Biochemist: The target is a tetratricopeptide repeat family protein from Fusobacterium.

Target sequence: MILFKEKYRKKPLKYDISYATNIILLKGQKLKREGKYEEAQKIYDFILDYDGASGILYIAMAKNLACNMEYDNAIFLFQLANQACLDENRIQDENCLYHIQQLTNRESMGKENFLRYMKSIAGNPNYKFPY

Starting antibody Fv, with each chain numbered sequentially: VH: EVQLVESGGGLIQPGGSLRLSCAASGLPFRFFWMSWVRQAPGKGLEWVSVIKTRGITNYADSVKGRFTISRDNSKNTLYLQMNSLRAEDTAVYYCARSRRRFNSWGQGTLVTVSS VL: DIQMTQSPSSLSASVGDRVTITCQASQDIRKRLNWYQQKPGKAPKLLIYDASKLQTGVPSRFSGSGSGTDFTFTISSLQPEDIATYYCQQYLEVPWTFGQGTRLEIK

This is the structural model for those sequences.
């Protein structure tokens, strides 16, 4: 089976701003891992406002929103990410659809299972629900 | 289901002021660029202004200095303050979700500038 | 500013015809072009984005192509409900500009 993800995951973004955007995106993801969700979103807003929208950015934003308990907004952005990845010829449907399924079914999956999922998308084994 | 509902249009005399509102629902409003697009009777579409997620704004030259776009993310509402109105500002004003495309539009509100 | 010029300004065709509308940008806009349909008394509706991508829920008889400065919008088999004005729009840079519109009528 030939995996399309290897082909598309190694492709740089098409525009010059994409290289700087990737560096700035990593800073936003680091802030998310540190639980600094508002600061991470400021990074993502900067990218969005300078025409840097992409499937990868929408995924990063959606994960950040979910970590800050904005689950319905995260689902919306995962839906946008799914369409953007298709438009970019990237095979990430199962990742976005998986996240949409997990967030949609969060109340039925049980607290321990949902926390495990949330630690995974936070990239932080010490993640705790913000209460 | 994304909904955008404009209000505040009406008849105003030249030199007057008017404030348009656009109530948004069904989307995470604060993460989207929002625009006003207008259409004079019998004419084509003209982009008027955009406000970005960080509050950065742009305006068409025809309205720069007279119109101010703003947003209140806590109320999911977009605004257009229109000052020093002229007859050529007569149009239906649409709010639209705008980034790479206008994929959600309101039904518009009519502004008529006439003596 | 980027001027967008549509051709033709108006068009009359029969049900079942293939309809083609063109849009020319005054400078290279890559594929940053969208197509909208506007029926009388209604808000515009996005049909095609990024020159060739079909918006969700739009019938497959609508298509778009092109890159750079020359773009084409096609209805493969005209239907009575396609009576509308069609606009192209560039989003490469502000001010975002629309073509002047193409009014489509059914014979």
């Amino acid at each position: 089976m030939i995996l399309f993800k290897e082909k598309y995951r190694k492709k740089p973004l098409k525009y010059d701003i994409s290289y700087a955007t990737n560096i700035i995106l990593l800073k936003g993801q680091k802030l998310k891992r540190e639980g600094k969700y508002e600061e991470a979103q400021k990074i993502y807003d900067f990218i969005l406002d300078y025409d840097g929208a992409s499937g990868i950015l929408y995924i990063a934003m959606a994960k950040n929103l979910a970590c800050n308990m904005e689950y319905d907004n995260a689902i919306f952005l995962f839906q946008l990410a799914n369409q953007a990845c298709l438009d970019e010829n990237r095979i990430q449907d199962e990742n976005c659809l998986y996240h949409i399924q997990q967030l949609t079914n969060r109340e039925s999956m049980g607290k321990e299972n949902f926390l495990r999922y949330m630690k995974s998308i936070a990239g932080n084994p010490n993640y705790k629900f913000p209460y | 289901e994304v909904q955008l509902v404009e209000s505040g249009g009406g008849l105003i005399q030249p030199g007057g002021s008017l404030r348009l509102s656009c109530a948004a629902s069904g989307l995470p409003f604060r993460f989207f660029w929002m625009s006003w697009v207008r259409q004079a009777p019998g004419k084509g579409l003209e982009w008027v202004s955009v406000i970005k997620t960080r509050g950065i704004t742009n305006y068409a030259d025809s309205v720069k200095g007279r119109f101010t776009i703003s947003r209140d993310n806590s109320k999911n509402t977009l605004y257009l303050q229109m000052n020093s109105l002229r007859a050529e500002d007569t149009a239906v004003y649409y709010c639209a979700r705008s980034r790479r495309r206008f994929n959600s539009w309101g039904q518009g509100t009519l502004v008529t500038v006439s003596s | 500013d980027i001027q967008m010029t549509q051709s033709p300004s108006s068009l009359s065709a029969s049900v079942g015809d293939r309809v083609t509308i063109t849009c020319q940008a005054s400078q290279d806009i890559r594929k940053r072009l969208n197509w909208y349909q506007q029926k009388p008394g209604k808000a515009p509706k996005l049909l095609i984005y990024d020159a060739s991508k079909l918006q969700t829920g739009v019938p497959s008889r609508f298509s778009g192509s092109g890159s750079g400065t020359d773009f084409t919008f096609t209805i493969s088999s005209l239907q009575p409900e396609d009576i509308a004005t069609y606009y192209c729009q560039q989003y490469l840079e502000v001010p975002w500009t629309f073509g002047q519109g193409t009014r489509l009528e059914i014979k």

Structural biologist: All the structures and outcomes here are computed predictions, not measurements.

Biochemist: What does heavy-chain R99Y do?

Structural biologist: It gives a large predicted gain. Arg99, in CDR-H3, lies against the target's Leu48 and Ala53 and hydrogen-bonds to the Leu48 backbone. Tyrosine gives up that bond and rests on the target's Gly52 and Ala53, while heavy-chain Arg54 gains a salt bridge to the target's Asp49. This patch offers mostly backbone and nonpolar surface, so it may be a poor home for a long, charged side chain. The variant becomes the current lead.

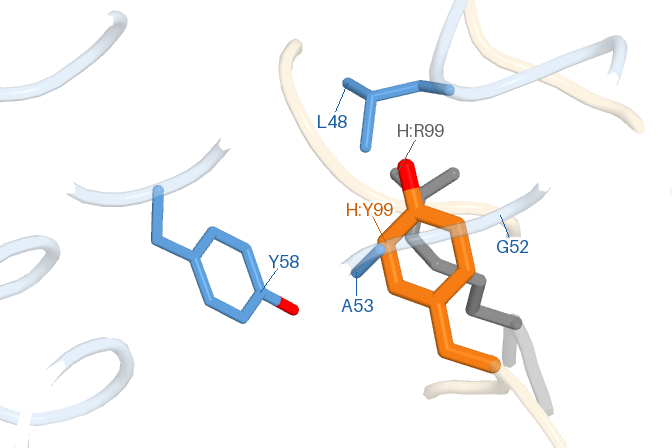
Heavy-chain R99Y beside the target's Leu48, Gly52, Ala53 and Tyr58, with the old side chain gray, the new one orange and target residues blue. In every panel, a dashed line is a polar contact in that particular model; some don't hold up in repeat predictions, and the text doesn't count them.

Biochemist: And heavy-chain L27W + R30Y with light-chain Y49H?

Structural biologist: Predicted binding is much weaker. In the lead, heavy-chain Leu27 touches the target's Phe76, heavy-chain Arg30 forms a salt bridge with its Glu70, and light-chain Tyr49 hydrogen-bonds to its Asp87. The variant cannot be placed reliably on the target. Extra bulk or lost polar contacts could be responsible, but the mutations cannot be separated. None is kept.

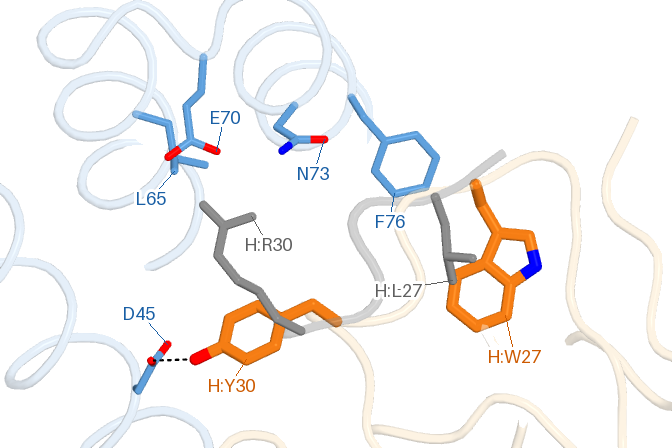
Heavy-chain L27W + R30Y with the target's Asp45, Leu65, Glu70, Asn73 and Phe76.

Biochemist: How does heavy-chain P28I fare?

Structural biologist: It ranks lower than the current lead and is dropped. Pro28, in CDR-H1, sits against the target's Asn73 and Phe76. Isoleucine keeps those contacts and reaches the target's Leu77, as heavy-chain Phe31 now does too, but heavy-chain Leu27 loses touch with Phe76. That trade does not obviously explain the loss.

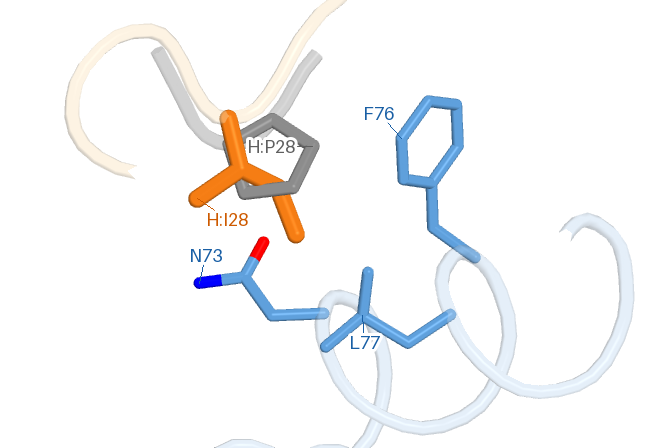
Heavy-chain P28I with the target's Asn73, Phe76 and Leu77.

Biochemist: What about heavy-chain T53Y?

Structural biologist: The calculation strongly disfavors it, so threonine stays. Thr53, in CDR-H2, nestles against the target's Asp45 and hydrogen-bonds to its Asp49 through both backbone and side chain. With tyrosine, no dependable binding geometry emerges. My inference is that this spot has too little room for an aromatic ring.

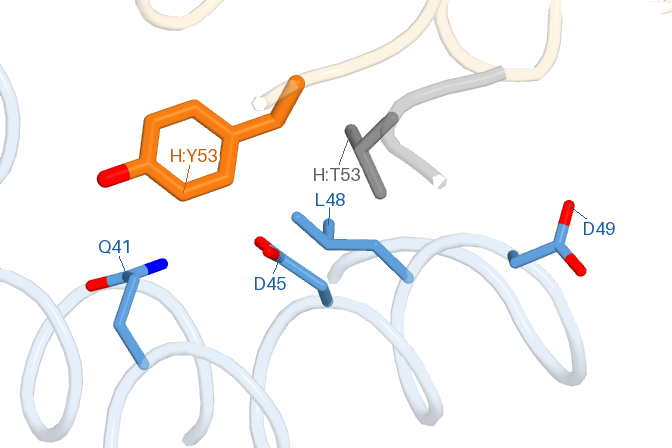
Heavy-chain T53Y with the target's Gln41, Asp45, Leu48 and Asp49.

Biochemist: What happens with heavy-chain T53S and light-chain R30F + L92N?

Structural biologist: That is a large predicted loss, and the lead stands. Neither light-chain position has a steady target contact in the lead, and the variant's placement is too uncertain to read. Serine retains a hydroxyl that could serve the target's Asp49 but lacks threonine's methyl group. That methyl may matter for fit, though the light-chain mutations could also be to blame.

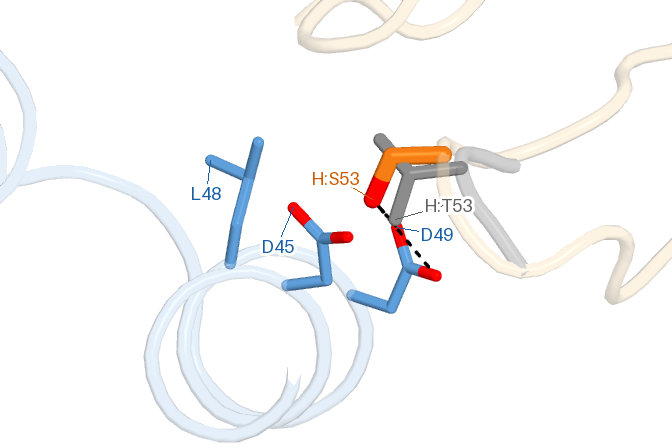
Heavy-chain T53S with the target's Asp45, Leu48 and Asp49.

Biochemist: And light-chain R30L alone?

Structural biologist: Predicted binding is essentially unchanged. Neither arginine nor leucine at this CDR-L1 position holds a steady contact with the target, which probably explains why removing the charge matters so little. The mutation is not carried forward.

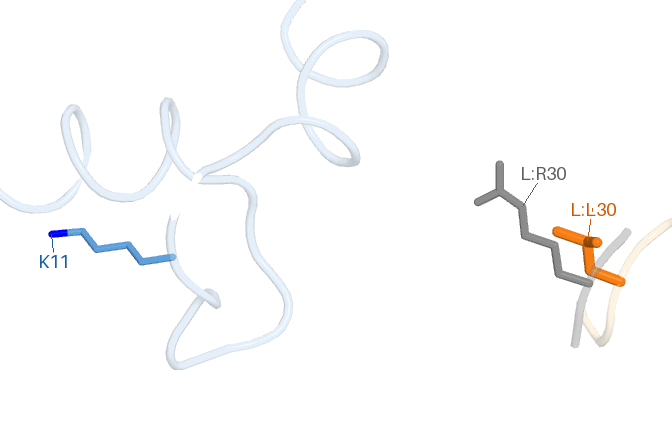
Light-chain R30L with the target's Lys11.

Biochemist: How about heavy-chain T53N + R97V + R100F?

Structural biologist: Predicted binding is reduced, so the variant is set aside. Asn53 hydrogen-bonds to the target's Asp45 and touches its Leu48, but lacks threonine's bonds to its Asp49. In CDR-H3, Arg97 only grazes the target's Phe76 and Leu80, and Arg100 hydrogen-bonds to the backbone of its Ala53; neither replacement makes a steady contact. Heavy-chain Trp33 and Arg54 also lose hydrogen bonds to Asp49, and heavy-chain Arg101 loses a salt bridge to the target's Asp87. The thinner network around Asp49 is a plausible cause, though no single mutation can be blamed.

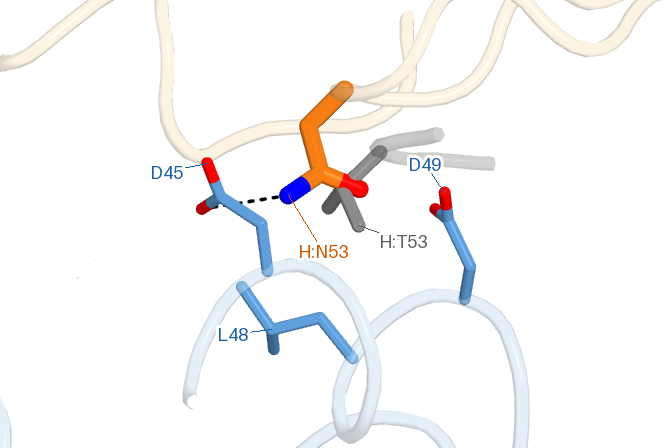
Heavy-chain T53N with the target's Asp45, Leu48 and Asp49.

Biochemist: What does heavy-chain F31P do?

Structural biologist: It ranks far lower and is discarded. Phe31 lays its ring against the target's Gln41, Met61 and Leu65, a largely hydrophobic patch on the helices. With proline, the model finds no convincing way to seat the antibody. Proline probably cannot fill that space, and it may also distort CDR-H1.

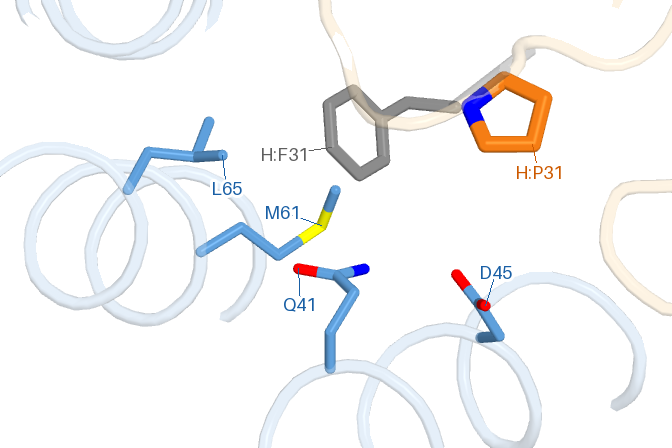
Heavy-chain F31P, with the variant laid onto the earlier design's pose, beside the target's Gln41, Asp45, Met61 and Leu65.

Biochemist: And heavy-chain F31N + T53K + Y99I?

Structural biologist: Predicted binding is much weaker, and the current lead remains. The new contacts cannot be trusted, but we know what is replaced. The ring against the target's Met61 and Leu65 becomes a small polar amide, the compact threonine at its Asp49 becomes a long lysine, and the tyrosine over its Gly52 and Ala53 becomes isoleucine. Lysine might seem suited to nearby aspartates, yet the added charge does not rescue this combination.

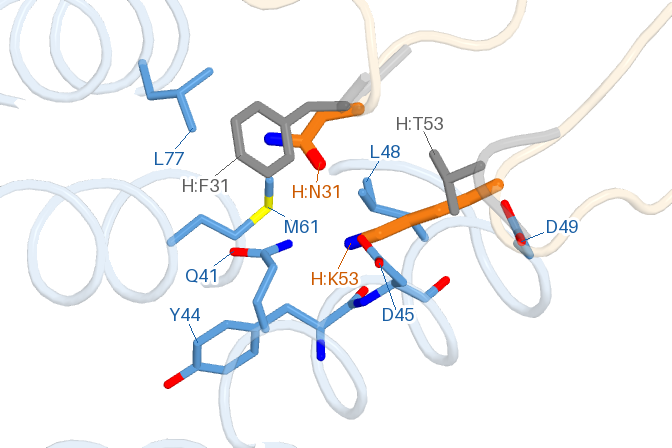
Heavy-chain F31N + T53K, with the variant laid onto the earlier design's pose, near target residues including Asp45, Asp49, Met61 and Leu77.

Biochemist: What about heavy-chain K52L + Y99R with light-chain K31H?

Structural biologist: The calculation disfavors it heavily, and nothing is kept. Heavy-chain Leu52 still touches the target's Asp49 but loses lysine's hydrogen bond to that backbone. It also meets the target's Phe4, as do heavy-chain Val50, Ile56 and Asn58, which suggests a shifted pose. Arg99 only brushes the target around Leu48 and Gly52, and light-chain position 31 has no steady contact either way. Heavy-chain Thr53 loses the target's Asp45, and heavy-chain Arg101 its bridge to Asp87. Undoing R99Y probably accounts for part of the loss.

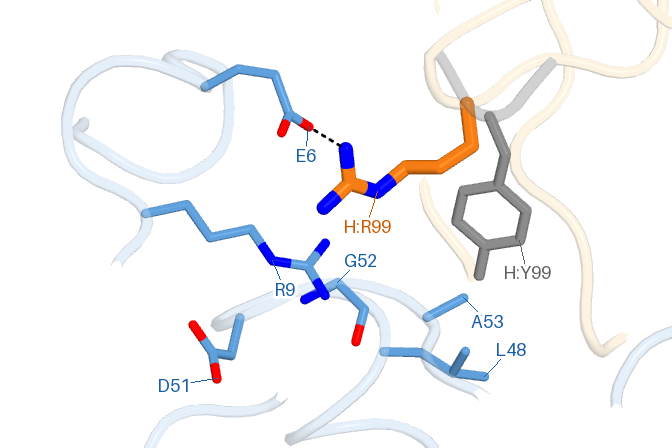
Heavy-chain Y99R, with the old binder laid onto the new pose, beside the target's Glu6, Arg9, Leu48, Asp51, Gly52 and Ala53.

Biochemist: How does heavy-chain F32I fare?

Structural biologist: It brings a large predicted loss, so phenylalanine stays. Phe32 rests against the target's Phe76 and Leu80, and with isoleucine the complex is no longer modelled with confidence. Hydrophobicity alone seems insufficient here. The ring's reach and flat shape may be needed, either to meet the target or to support the loop.

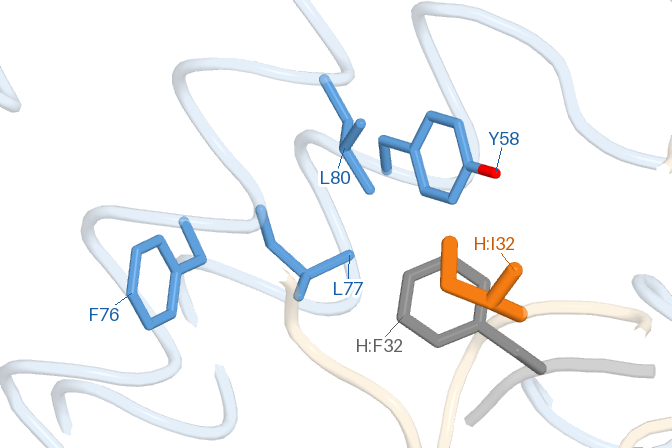
Heavy-chain F32I with the target's Tyr58, Phe76, Leu77 and Leu80.

Biochemist: And light-chain Y49R?

Structural biologist: It ranks about level with the current lead. Framework residue Tyr49 touches and hydrogen-bonds to the target's Asp87. Arginine forms a salt bridge there instead and leans on the target's Gln83. One polar contact seems to substitute for another with no net benefit, and tyrosine is retained.

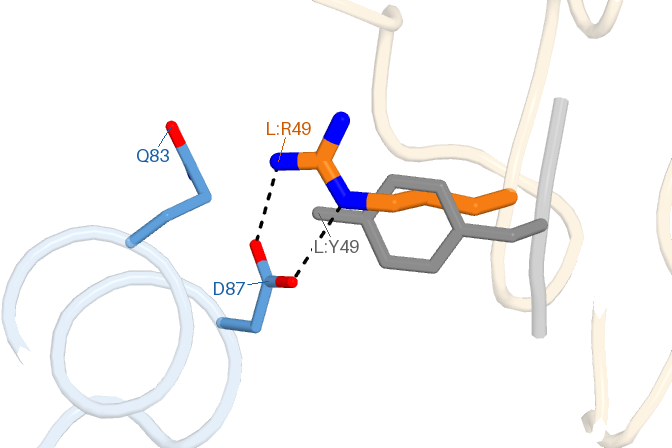
Light-chain Y49R with the target's Gln83 and Asp87.

Biochemist: What happens with heavy-chain P28I + T53V and light-chain R30S?

Structural biologist: Predicted binding is improved, and this becomes the current lead. Val53 lacks threonine's hydroxyl but keeps the backbone hydrogen bond to the target's Asp49 and the contact with its Asp45, and adds its Leu48. Ile28 again reaches the target's Leu77, while light-chain Ser30 has no steady contact. Heavy-chain Phe31 gains Leu48 and Leu77, whereas heavy-chain Phe32 loses the target's Phe76 and Leu80, and Tyr99 loses its Ala53.

P28I alone is disfavored, and leucine at light-chain position 30 is neutral, so valine is a tempting explanation: it has threonine's shape and a surface better suited to Leu48. No variant isolates it, however, so the credit belongs to the combination.

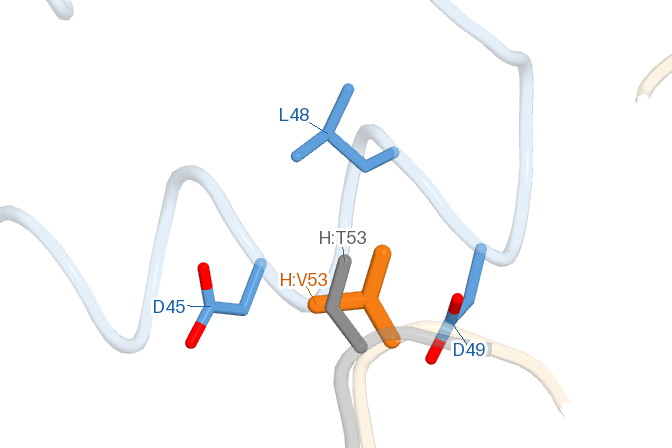
Heavy-chain T53V with the target's Asp45, Leu48 and Asp49.

Biochemist: What does heavy-chain F29I do?

Structural biologist: It gives a predicted gain and takes over as the current lead. Neither side chain has a steady target contact, but the neighbors rearrange. Heavy-chain Arg30 moves its salt bridge from the target's Glu70 to its Asp45. Heavy-chain Phe31 gives up the target's Gln41 and gains its Asn73 and Phe76, while heavy-chain Ile28 loses its Leu77. I infer that the smaller residue lets CDR-H1 settle differently against the helices.

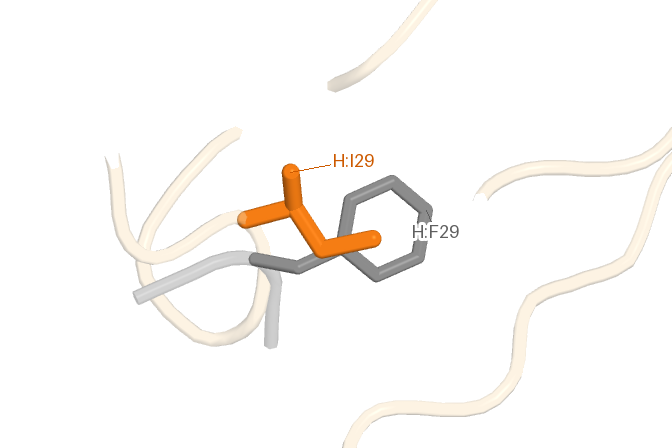
Heavy-chain F29I, with no target residue close enough to be drawn.

Biochemist: And heavy-chain Y99G?

Structural biologist: Predicted binding is about the same, so tyrosine is kept. In this lead, Tyr99 touches only the target's Gly52, and glycine makes no steady contact. The ring therefore seems to add little. The earlier gain from R99Y may owe more to removing arginine than to adding tyrosine, although the surrounding sequence now differs.

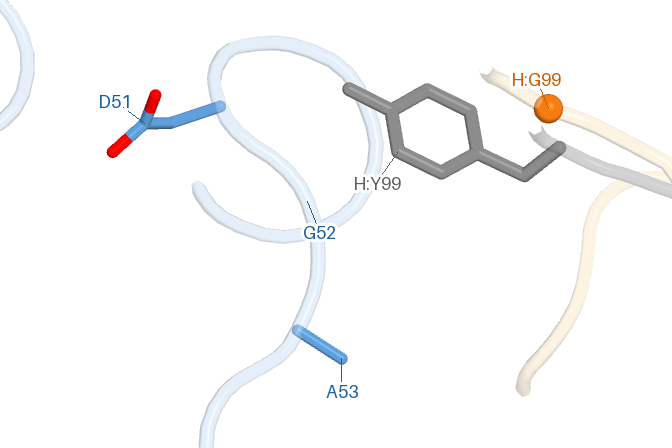
Heavy-chain Y99G with the target's Asp51, Gly52 and Ala53.

Biochemist: Which design is best overall?

Structural biologist: The one carrying heavy-chain P28I + F29I + T53V + R99Y and light-chain R30S. It ranks far higher than the start, and its interface is predicted with confidence.

Final sequence: VH: EVQLVESGGGLIQPGGSLRLSCAASGLIIRFFWMSWVRQAPGKGLEWVSVIKVRGITNYADSVKGRFTISRDNSKNTLYLQMNSLRAEDTAVYYCARSYRRFNSWGQGTLVTVSS VL: DIQMTQSPSSLSASVGDRVTITCQASQDISKRLNWYQQKPGKAPKLLIYDASKLQTGVPSRFSGSGSGTDFTFTISSLQPEDIATYYCQQYLEVPWTFGQGTRLEIK

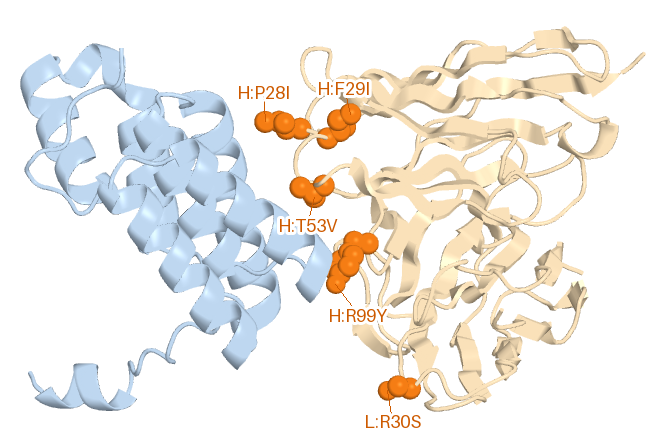
The whole final complex, with the target pale blue, the binder pale orange and side chains that differ from the start as orange spheres.

Biochemist: So what does this target want from a binder?

Structural biologist: The predictions favor a heavy-chain grip on neighboring hydrophobic and acidic patches. On the hydrophobic side, they favor aromatic rings at heavy-chain positions 31 and 32. Phe31 covers the target's Met61, Leu65, Asn73, Phe76 and Leu77, and Phe32 is back against Phe76 and Leu80 in the final model. Heavy-chain Ile28 adds contact with Asn73 and Phe76, though it is favored only in combination, and isoleucine outranks phenylalanine at position 29, probably by shaping the loop.

On the acidic side, they favor hydrogen-bond donors and well-placed arginines. Heavy-chain Trp33, Arg54 and the Val53 backbone converge on the target's Asp49, and heavy-chain Arg30 pairs with its Asp45. Heavy-chain position 53 appears to suit a compact, branched side chain such as valine or threonine.

The predictions argue against bulk at heavy-chain position 53, replacing the rings at 31 or 32, arginine at 99, and combinations that strip hydrogen bonds from the target's Asp49. The single light-chain mutations, at positions 30 and 49, make little predicted difference.